# Substitutions in a minibinder against an ESX-1 secretion-associated protein

The target is an ESX-1 secretion-associated protein from Pseudonocardiaceae, or possibly one domain of it.

Target sequence: MESDPHVGLARIADVTPRTSAELVSALTRLARMADEWSDVVRGLQEPTRRLVGSAAAASVSMAARRAEEAFLELEMTLGDAQAARRSLPLATPKGEDRRPVV

Starting binder sequence: SNNRVYTDAETAQIGADFAELLLRIIKENAGKSSLEIRKLIKEAFKKEAADYPHPVQEVLAQVVLDVMDKYLN

In silico complex, binder last:
């Protein structure tokens, strides 16, 4: 209970990101949580069908589907946030490394 | 980075190629659970999407959803 995703989610909600790096970190964590949540929910589909019925199992499947959609949207938002980071004058070095090529 | 603008035809081809990759993943991993295959598909999306600007990523995301809906329970 104490170390579950709800504790980590509350920390994200308590701190408004001030930088692109902080936003990328928050979005990364949220995307991972959505992915993990979808797997847990989908794992309940068959037990729900067996113990409750097919209509309830279909609702569980839809809930998992919605979490998969959230994961994909967060991943796309994360990509946009990373691209915006690379455009800032004070951003870290772009993907091309100035180090010598062998 | 790859921030260029893609035409509709280019985007459609990228989507079709990605769909083919996902179907190959499903076929090559047919002995694994649906959850394991979904994980492989999600990882493929993260990897592929990183190479493209947002409008193309939207097409790739829709390909993921369509393939999972049609071929995975």
């Amino acid at each position: 209970m104490e170390s579950d995703p709800h504790v980590g989610l509350a920390r994200i909600a308590d701190v408004t990101p001030r930088t692109s790096a902080e936003l990328v970190s928050a979005l990364t964590r949220l995307a991972r949580m959505a992915d993990e949540w979808s797997d847990v929910v989908r794992g309940l589909q068959e037990p729900t069908r067996r113990l409750v019925g097919s209509a309830a199992a279909a609702s569980v499947s839809m809930a998992a589907r919605r979490a998969e959609e959230a994961f994909l949207e967060l991943e796309m938002t994360l990509g946009d946030a990373q691209a915006a980071r690379r455009s800032l004058p004070l951003a870290t070095p772009k993907g091309e490394d100035r180090r010598p090529v062998v | 980075s790859n921030n260029r603008v893609y035409t509709d035809a280019e985007t459609a081809q990228i989507g079709a190629d990605f769909a083919e990759l996902l179907l190959r993943i499903i076929k090559e991993n047919a002995g694994k659970s649906s959850l394991e295959i979904r994980k492989l598909i999600k990882e493929a999306f993260k990897k592929e999407a990183a190479d493209y600007p947002h409008p193309v990523q939207e097409v790739l995301a829709q390909v993921v959803l369509d393939v999972m809906d049609k071929y995975l329970n």

Every structure described here, and every gain, loss or lack of change in binding, is computed rather than measured.

## Variant 1

What does A9E/K46R/M68F do to the starting binder?

Result: Predicted binding is stronger, and this variant becomes the baseline. On binder helix 2, Lys46 rests against target Phe71 and Glu75. Arginine, with its broad charged tip, forms salt bridges to target Asp35 and Glu75, despite lying near target Arg32. Binder Lys42 also gains a hydrogen bond to the backbone of target Asp35.

On helix 3, Phe68 lies against target Glu68 as methionine did, while Glu9 on helix 1 makes no lasting contact. The new salt bridges plausibly help, but the three substitutions are not tested separately.

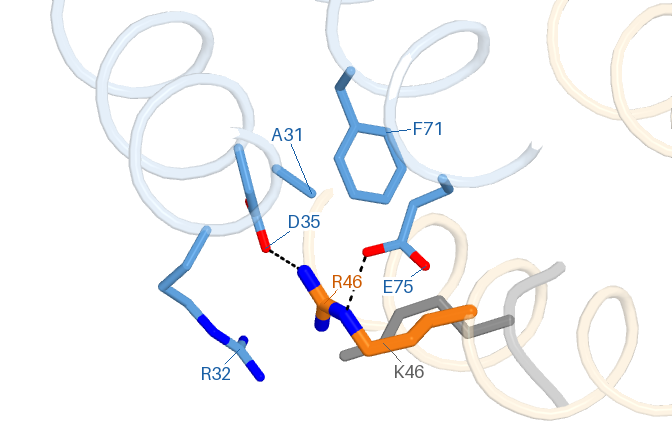
K46R near target Arg32, Asp35, Phe71 and Glu75, with the old side chain in gray, the new one in orange and target residues in blue. Only one of the repeated predictions is pictured each time, with dashes for its possible hydrogen bonds; the description keeps to bonds found in a majority of the models.

## Variant 2

How does the new baseline respond to K39E/E43R/L65K?

Result: Predicted binding is much weaker, so the baseline stays. Binder Lys39 on helix 2 pairs with target Asp35 and Asp39, and glutamate puts a negative charge beside both. Nearby, E43R removes a salt bridge to target Arg32. On helix 3, Lys65 keeps leucine's contacts with target Glu69 and Leu72 but loses Arg65. Binder Lys42 also loses its backbone hydrogen bond. Mismatched charges probably account for part of the decline.

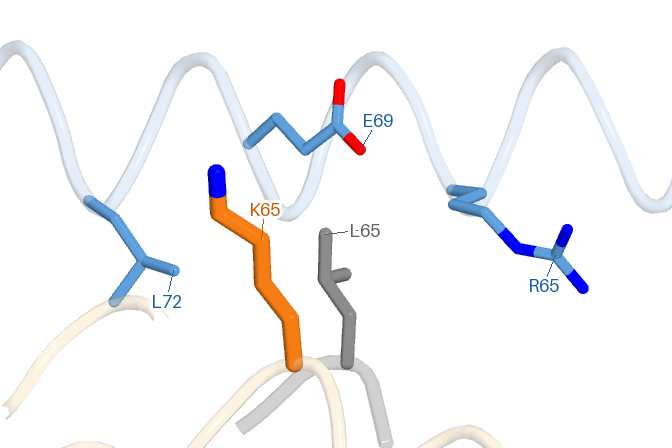
L65K beside target Arg65, Glu69 and Leu72.

## Variant 3

What happens with R46K/Q57K/E58Q?

Result: The variant is set aside, with far weaker predicted binding. It removes the binder arginine that bridges target Asp35 and Glu75, and changes two helix 3 residues that touch target Met76. The binder cannot be placed reliably on the target, so the new contacts are unknown.

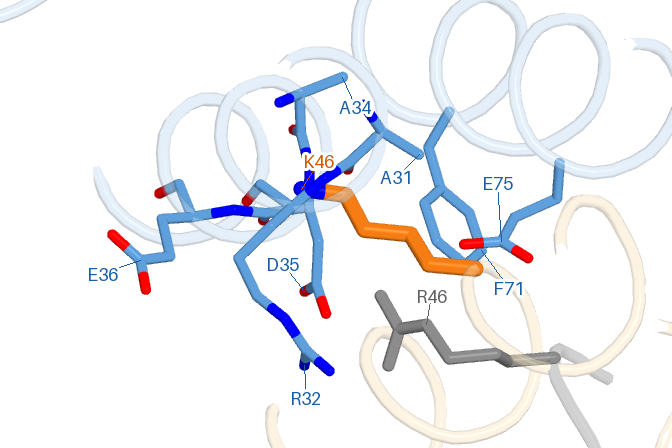
R46K overlaid on the baseline's pose, near target Arg32, Asp35, Phe71 and Glu75.

## Variant 4

What is the effect of T7S/I14A/A19K/P55S?

Result: Binding is predicted to be stronger, and all four substitutions join the baseline. Binder position 7 lies in a loop, 14 and 19 in helix 1, and 55 in helix 3. None touches the target consistently before or after, so the contacts do not explain the gain.

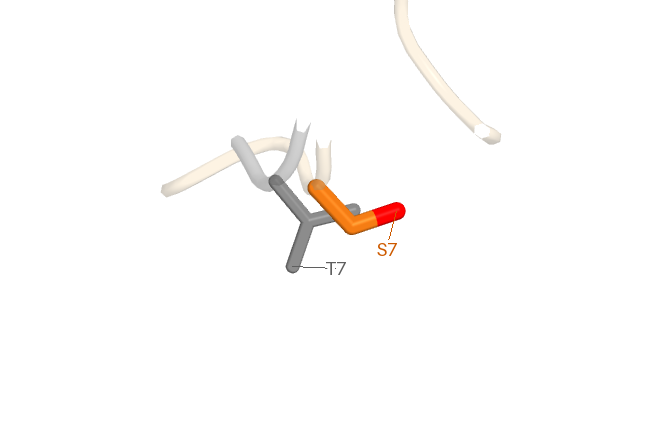
T7S, with no target residue near enough to be drawn.

## Variant 5

How does Q13E/L35K/Q57K/F68M compare with the updated baseline?

Result: It has much weaker predicted binding and is dropped. Binder Leu35 on helix 2 touches target Asp39 and Arg42, whereas lysine keeps only Asp39. Binder Lys57 stays on target Met76 and adds a salt bridge to Asp80. Binder Met68 still meets target Glu68, and position 13 remains off the interface.

Elsewhere, binder Arg38 loses its salt bridge to target Glu68, which pairs with binder Lys42 instead, and binder Lys39 lets go of target Asp35. This rearrangement along helix 2 may outweigh the added bridges.

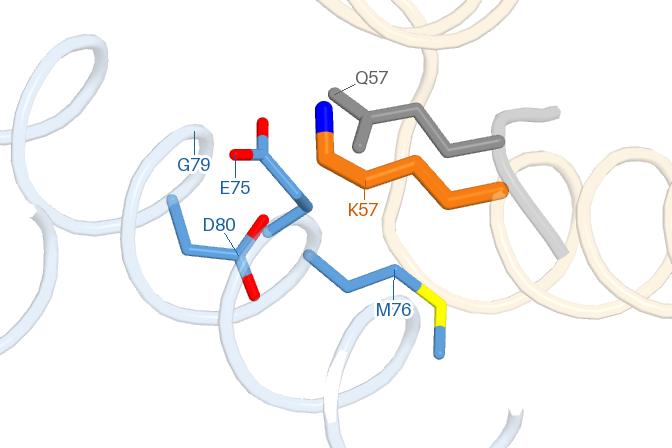
Q57K among target Glu75, Met76, Gly79 and Asp80.

## Variant 6

What follows from N2L/K42M/L65Y?

Result: Modelled binding weakens sharply, leaving the baseline in place. Binder Lys42 forms salt bridges to target Asp35 and Asp39, hydrogen bonds to Ser38 and the Asp35 backbone, and leans on Phe71. Methionine has a similar length but lacks the charged amine for those polar bonds. Tyrosine adds bulk where binder Leu65 fits against target Arg65, Glu69 and Leu72, while binder Asn2 is a loop residue with no regular contact to lose. No dependable pose emerges to show which change matters.

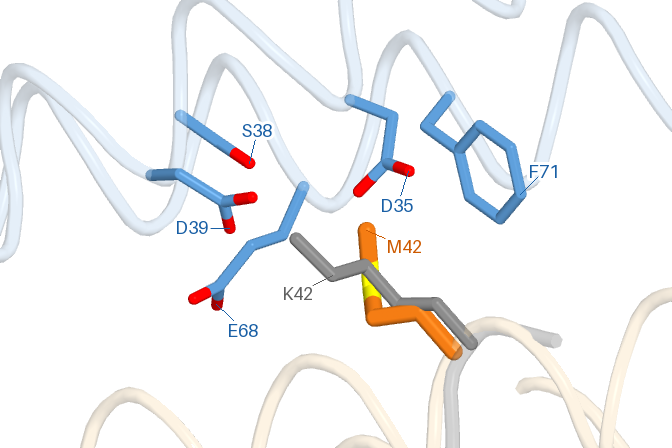
K42M near target Asp35, Ser38, Asp39 and Phe71.

## Variant 7

How does L65V/D69Q on helix 3 fare?

Result: Predicted binding is far weaker, and neither substitution is kept. Valine is shorter than binder Leu65, and only grazes target Glu69 and Leu72. Binder Asp69 has a salt bridge to target Arg65, which neutral glutamine hardly contacts. Binder Arg46 picks up contacts with target Asp35, Phe71 and Glu75, but these apparently cannot make up for the looser fit of helix 3.

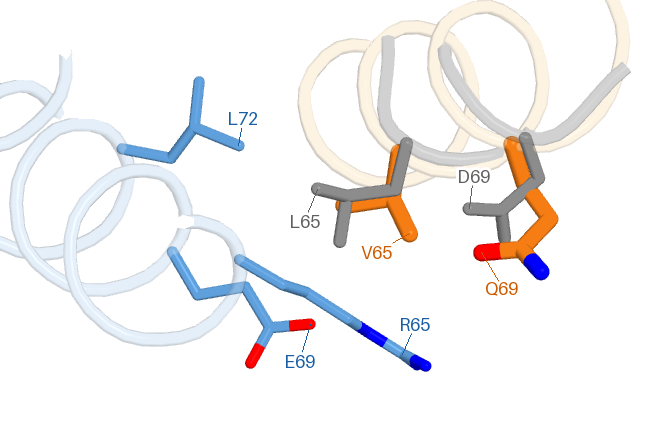
L65V/D69Q opposite target Arg65, Glu69 and Leu72.

## Variant 8

What does Q57K/D66E do?

Result: Predicted binding is essentially unchanged, and the baseline is retained. Binder Lys57 keeps glutamine's contact with target Met76, reaches Gly79 and forms a salt bridge to Asp80. Binder position 66 has no persistent contact with either side chain. The extra bridge brings no evident benefit, perhaps because pairing surface charges costs them favorable interactions with water.

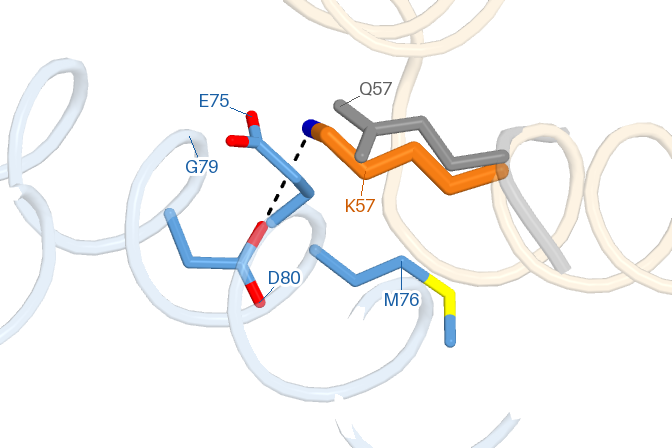
Q57K alongside target Met76, Gly79 and Asp80.

## Variant 9

What comes of R38E/K42P/Q57E/L65W?

Result: Much weaker binding is predicted, and the variant is discarded. R38E reverses the binder charge that pairs with target Glu68. K42P removes the amine that meets target Asp35 and Asp39, and proline may also distort helix 2. Q57E adds a negative charge at a position facing target Met76, and L65W puts a large ring in leucine's place. The pose is uncertain, so any of these could contribute.

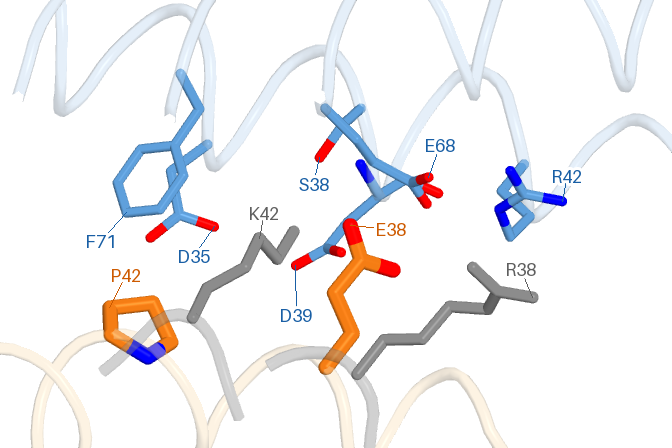
K42P/R38E superimposed on the baseline's pose, with target Asp35, Asp39, Arg42 and Glu68.

## Variant 10

Where does R38L/K42H/H54F/L65K leave the design?

Result: Predicted binding is far weaker, and the baseline stands. Leucine and mostly neutral histidine replace the binder's positive charges facing target Glu68, Asp35 and Asp39. On helix 3, phenylalanine cannot supply the hydrogen bond from binder His54 to target Asp80, and L65K puts a charge at a position facing target Leu72. With no trustworthy placement of the variant, these costs are inferred from the baseline's contacts.

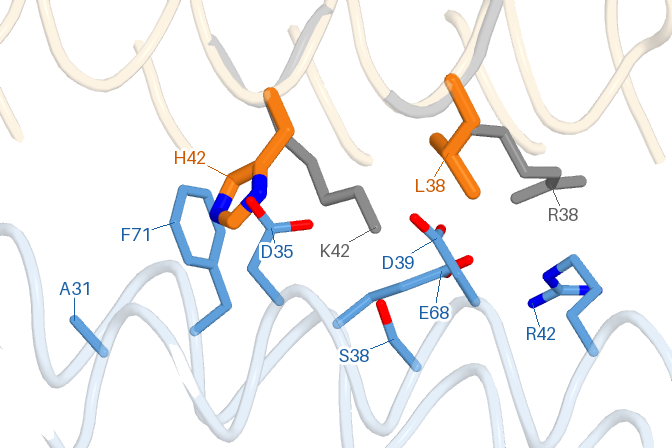
K42H/R38L laid over the baseline's pose, near target Asp35, Asp39, Arg42 and Glu68.

## Variant 11

How does K42R/H54M affect the binder?

Result: Computed binding is much weaker, so the pair is not adopted. Binder Arg42 keeps the salt bridges to target Asp35 and Asp39, but lacks lysine's hydrogen bonds to Ser38 and the Asp35 backbone. Binder Met54 touches target Met76 and Asp80 without histidine's hydrogen bond. The binder shifts on the target, and its Lys39 loses target Asp35. Positive charge alone may be insufficient at position 42, though H54M could also be responsible.

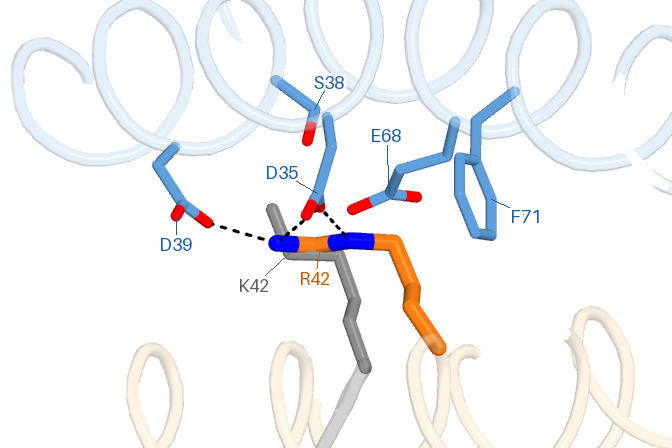
K42R facing target Asp35, Ser38, Asp39 and Phe71.

## Variant 12

What is the outcome of F45L/Q57I?

Result: Predicted binding weakens greatly, and the baseline is kept. Binder Phe45 on helix 2 spans target Leu72, Glu75 and Met76, a patch that the smaller leucine may cover poorly. At binder position 57, also next to target Met76, isoleucine branches close to the backbone and may sit awkwardly in the helix. The modelled arrangement is too uncertain to confirm either idea.

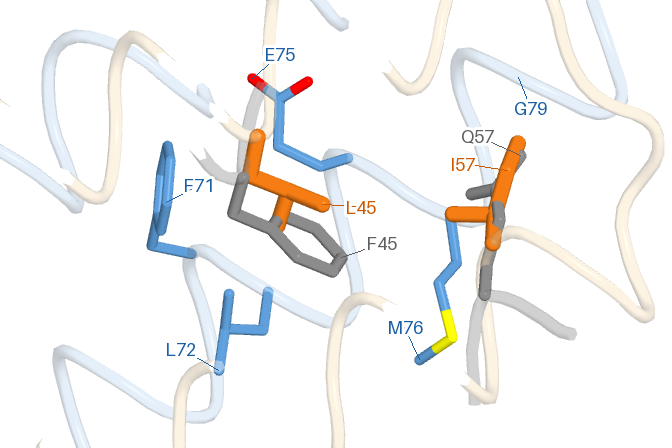
F45L/Q57I by target Phe71, Leu72, Glu75 and Met76.

## Variant 13

How does N3Y/K39H/K42A/E58D perform?

Result: With much weaker predicted binding, it goes no further. Both binder lysines that pair with target Asp35 and Asp39 are gone. E58D shortens a side chain that touches target Met76, and N3Y alters a loop position outside the baseline's interface. Losing the lysines is a likely cause, although there is no reliable pose to inspect.

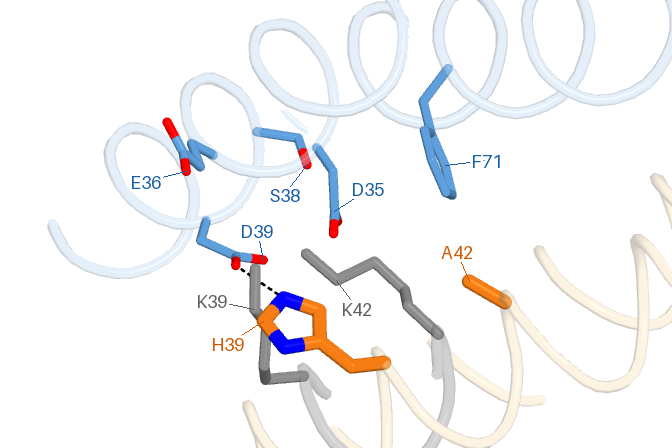
K42A/K39H near target Asp35, Glu36, Ser38 and Asp39.

## Variant 14

What happens when K39S/K42V is introduced?

Result: Binding is expected to be far weaker, and the baseline carries on. Here only the two binder lysines change. Serine and valine are short and uncharged, so neither can form salt bridges to target Asp35 and Asp39. The new contacts are unresolved, but the outcome suggests that at least one of these lysines is important.

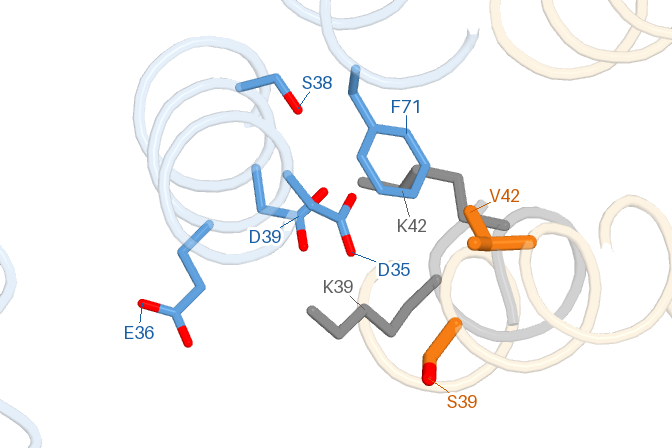
K42V/K39S beside target Asp35, Ser38, Asp39 and Phe71.

## Variant 15

What does L35F/R38K/F68M bring?

Result: Predicted binding is much weaker, and none of the three is kept. Binder Phe35 touches target Asp39 but loses leucine's contact with Arg42. Binder Lys38 pairs with target Asp39 instead of Glu68, and stays near the positive charge of target Arg42 without resting against it. Binder Met68 retains target Glu68. Meanwhile, binder Lys42 loses its hydrogen bonds to target Ser38 and Asp35, suggesting that the disturbance spreads along helix 2.

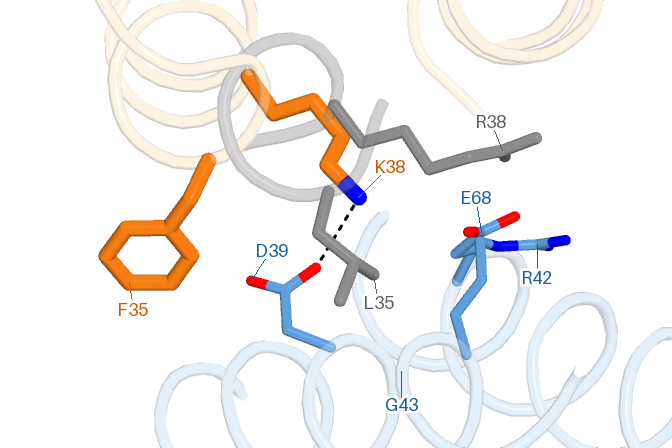
R38K/L35F with target Asp39, Arg42, Gly43 and Glu68.

## Variant 16

How does the baseline respond to F68L/D69P?

Result: The variant is rejected, as modelled binding is far weaker. Binder Leu68 only brushes target Glu68, and binder Pro69 loses the salt bridge to target Arg65. Binder Leu65 trades its packing against that arginine for a backbone hydrogen bond, and binder Lys39 and Lys42 each lose some contact with target Asp35. Proline lacks the amide hydrogen that helices rely on, so it may also unsettle the end of helix 3.

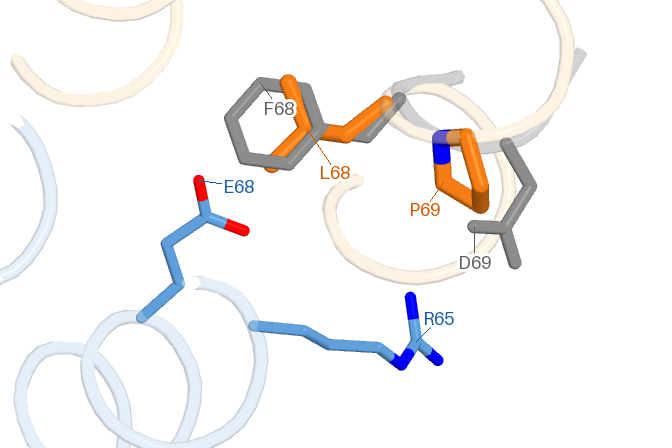
F68L/D69P across from target Arg65 and Glu68.

## Variant 17

What effect does H54D/L65Y have?

Result: Predicted binding is much weaker, and the baseline holds. Aspartate replaces the binder histidine that hydrogen bonds to target Asp80, probably setting like charges against each other. Tyrosine may be too large for the space binder Leu65 fills between target Arg65, Glu69 and Leu72. Without a well-defined pose, both explanations are tentative.

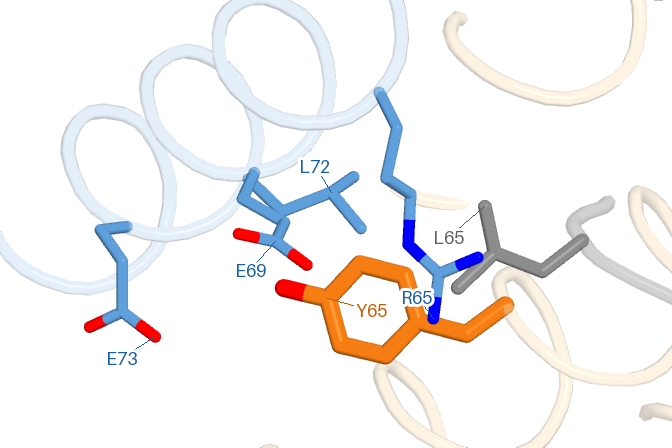
L65Y near target Arg65, Glu69, Leu72 and Glu73.

## Variant 18

How does Q57M/D66S compare with the baseline?

Result: Predicted binding is stronger, and both substitutions are carried forward. Binder Met57 lies against target Met76 as glutamine did, and its flexible, nonpolar chain may be a better match for another methionine. Binder position 66 makes no sustained contact either way. No new partner appears, and the gain cannot be assigned to either substitution alone.

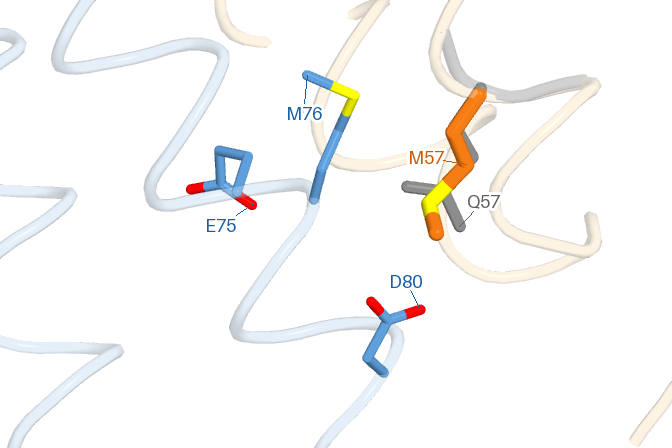
Q57M next to target Glu75, Met76 and Asp80.

## Which design is best overall?

Variant 18 is the best, with a confidently modelled interface and far stronger predicted binding than the starting binder. It carries T7S/A9E/I14A/A19K/K46R/P55S/Q57M/D66S/M68F.

Final binder sequence: SNNRVYSDEETAQAGADFKELLLRIIKENAGKSSLEIRKLIKEAFRKEAADYPHSVMEVLAQVVLSVFDKYLN

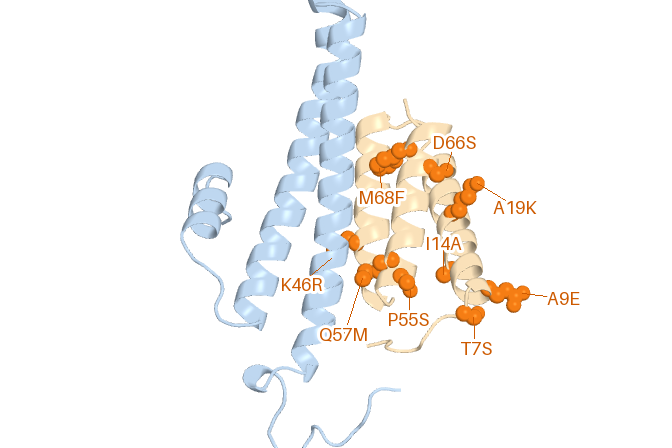
The final complex, with the target in pale blue, the binder in pale orange and side chains that differ from the start as orange spheres.

## What does this target want from a binder?

On binder helix 2, the predictions favor positive side chains facing the target's acids: Lys39 and Lys42 for target Asp35 and Asp39, and Arg38 for target Glu68. Lysine at 42 also hydrogen bonds to target Ser38 and the Asp35 backbone. Binder Arg46 lies against target Glu75, though its salt bridges do not persist in the final model.

Around target Leu72 and Met76, they favor nonpolar side chains: binder Phe45, Met57, Ala61, Val64 and Leu65. Binder Leu35 and Phe68 add packing against target Arg42 and Glu68, respectively. Helix 3 also has polar anchors near its ends, with His54 hydrogen bonding to target Asp80 and Asp69 pairing with target Arg65.

The predictions disfavor removing or reversing the helix 2 positive charges, replacing Leu65 with smaller, bulkier or charged residues, giving up the polar anchors, and putting proline in the interface helices. Even variants containing the conservative K42R or R38K fare poorly. Because every variant combines substitutions, these preferences are firmer as a pattern than at any single position.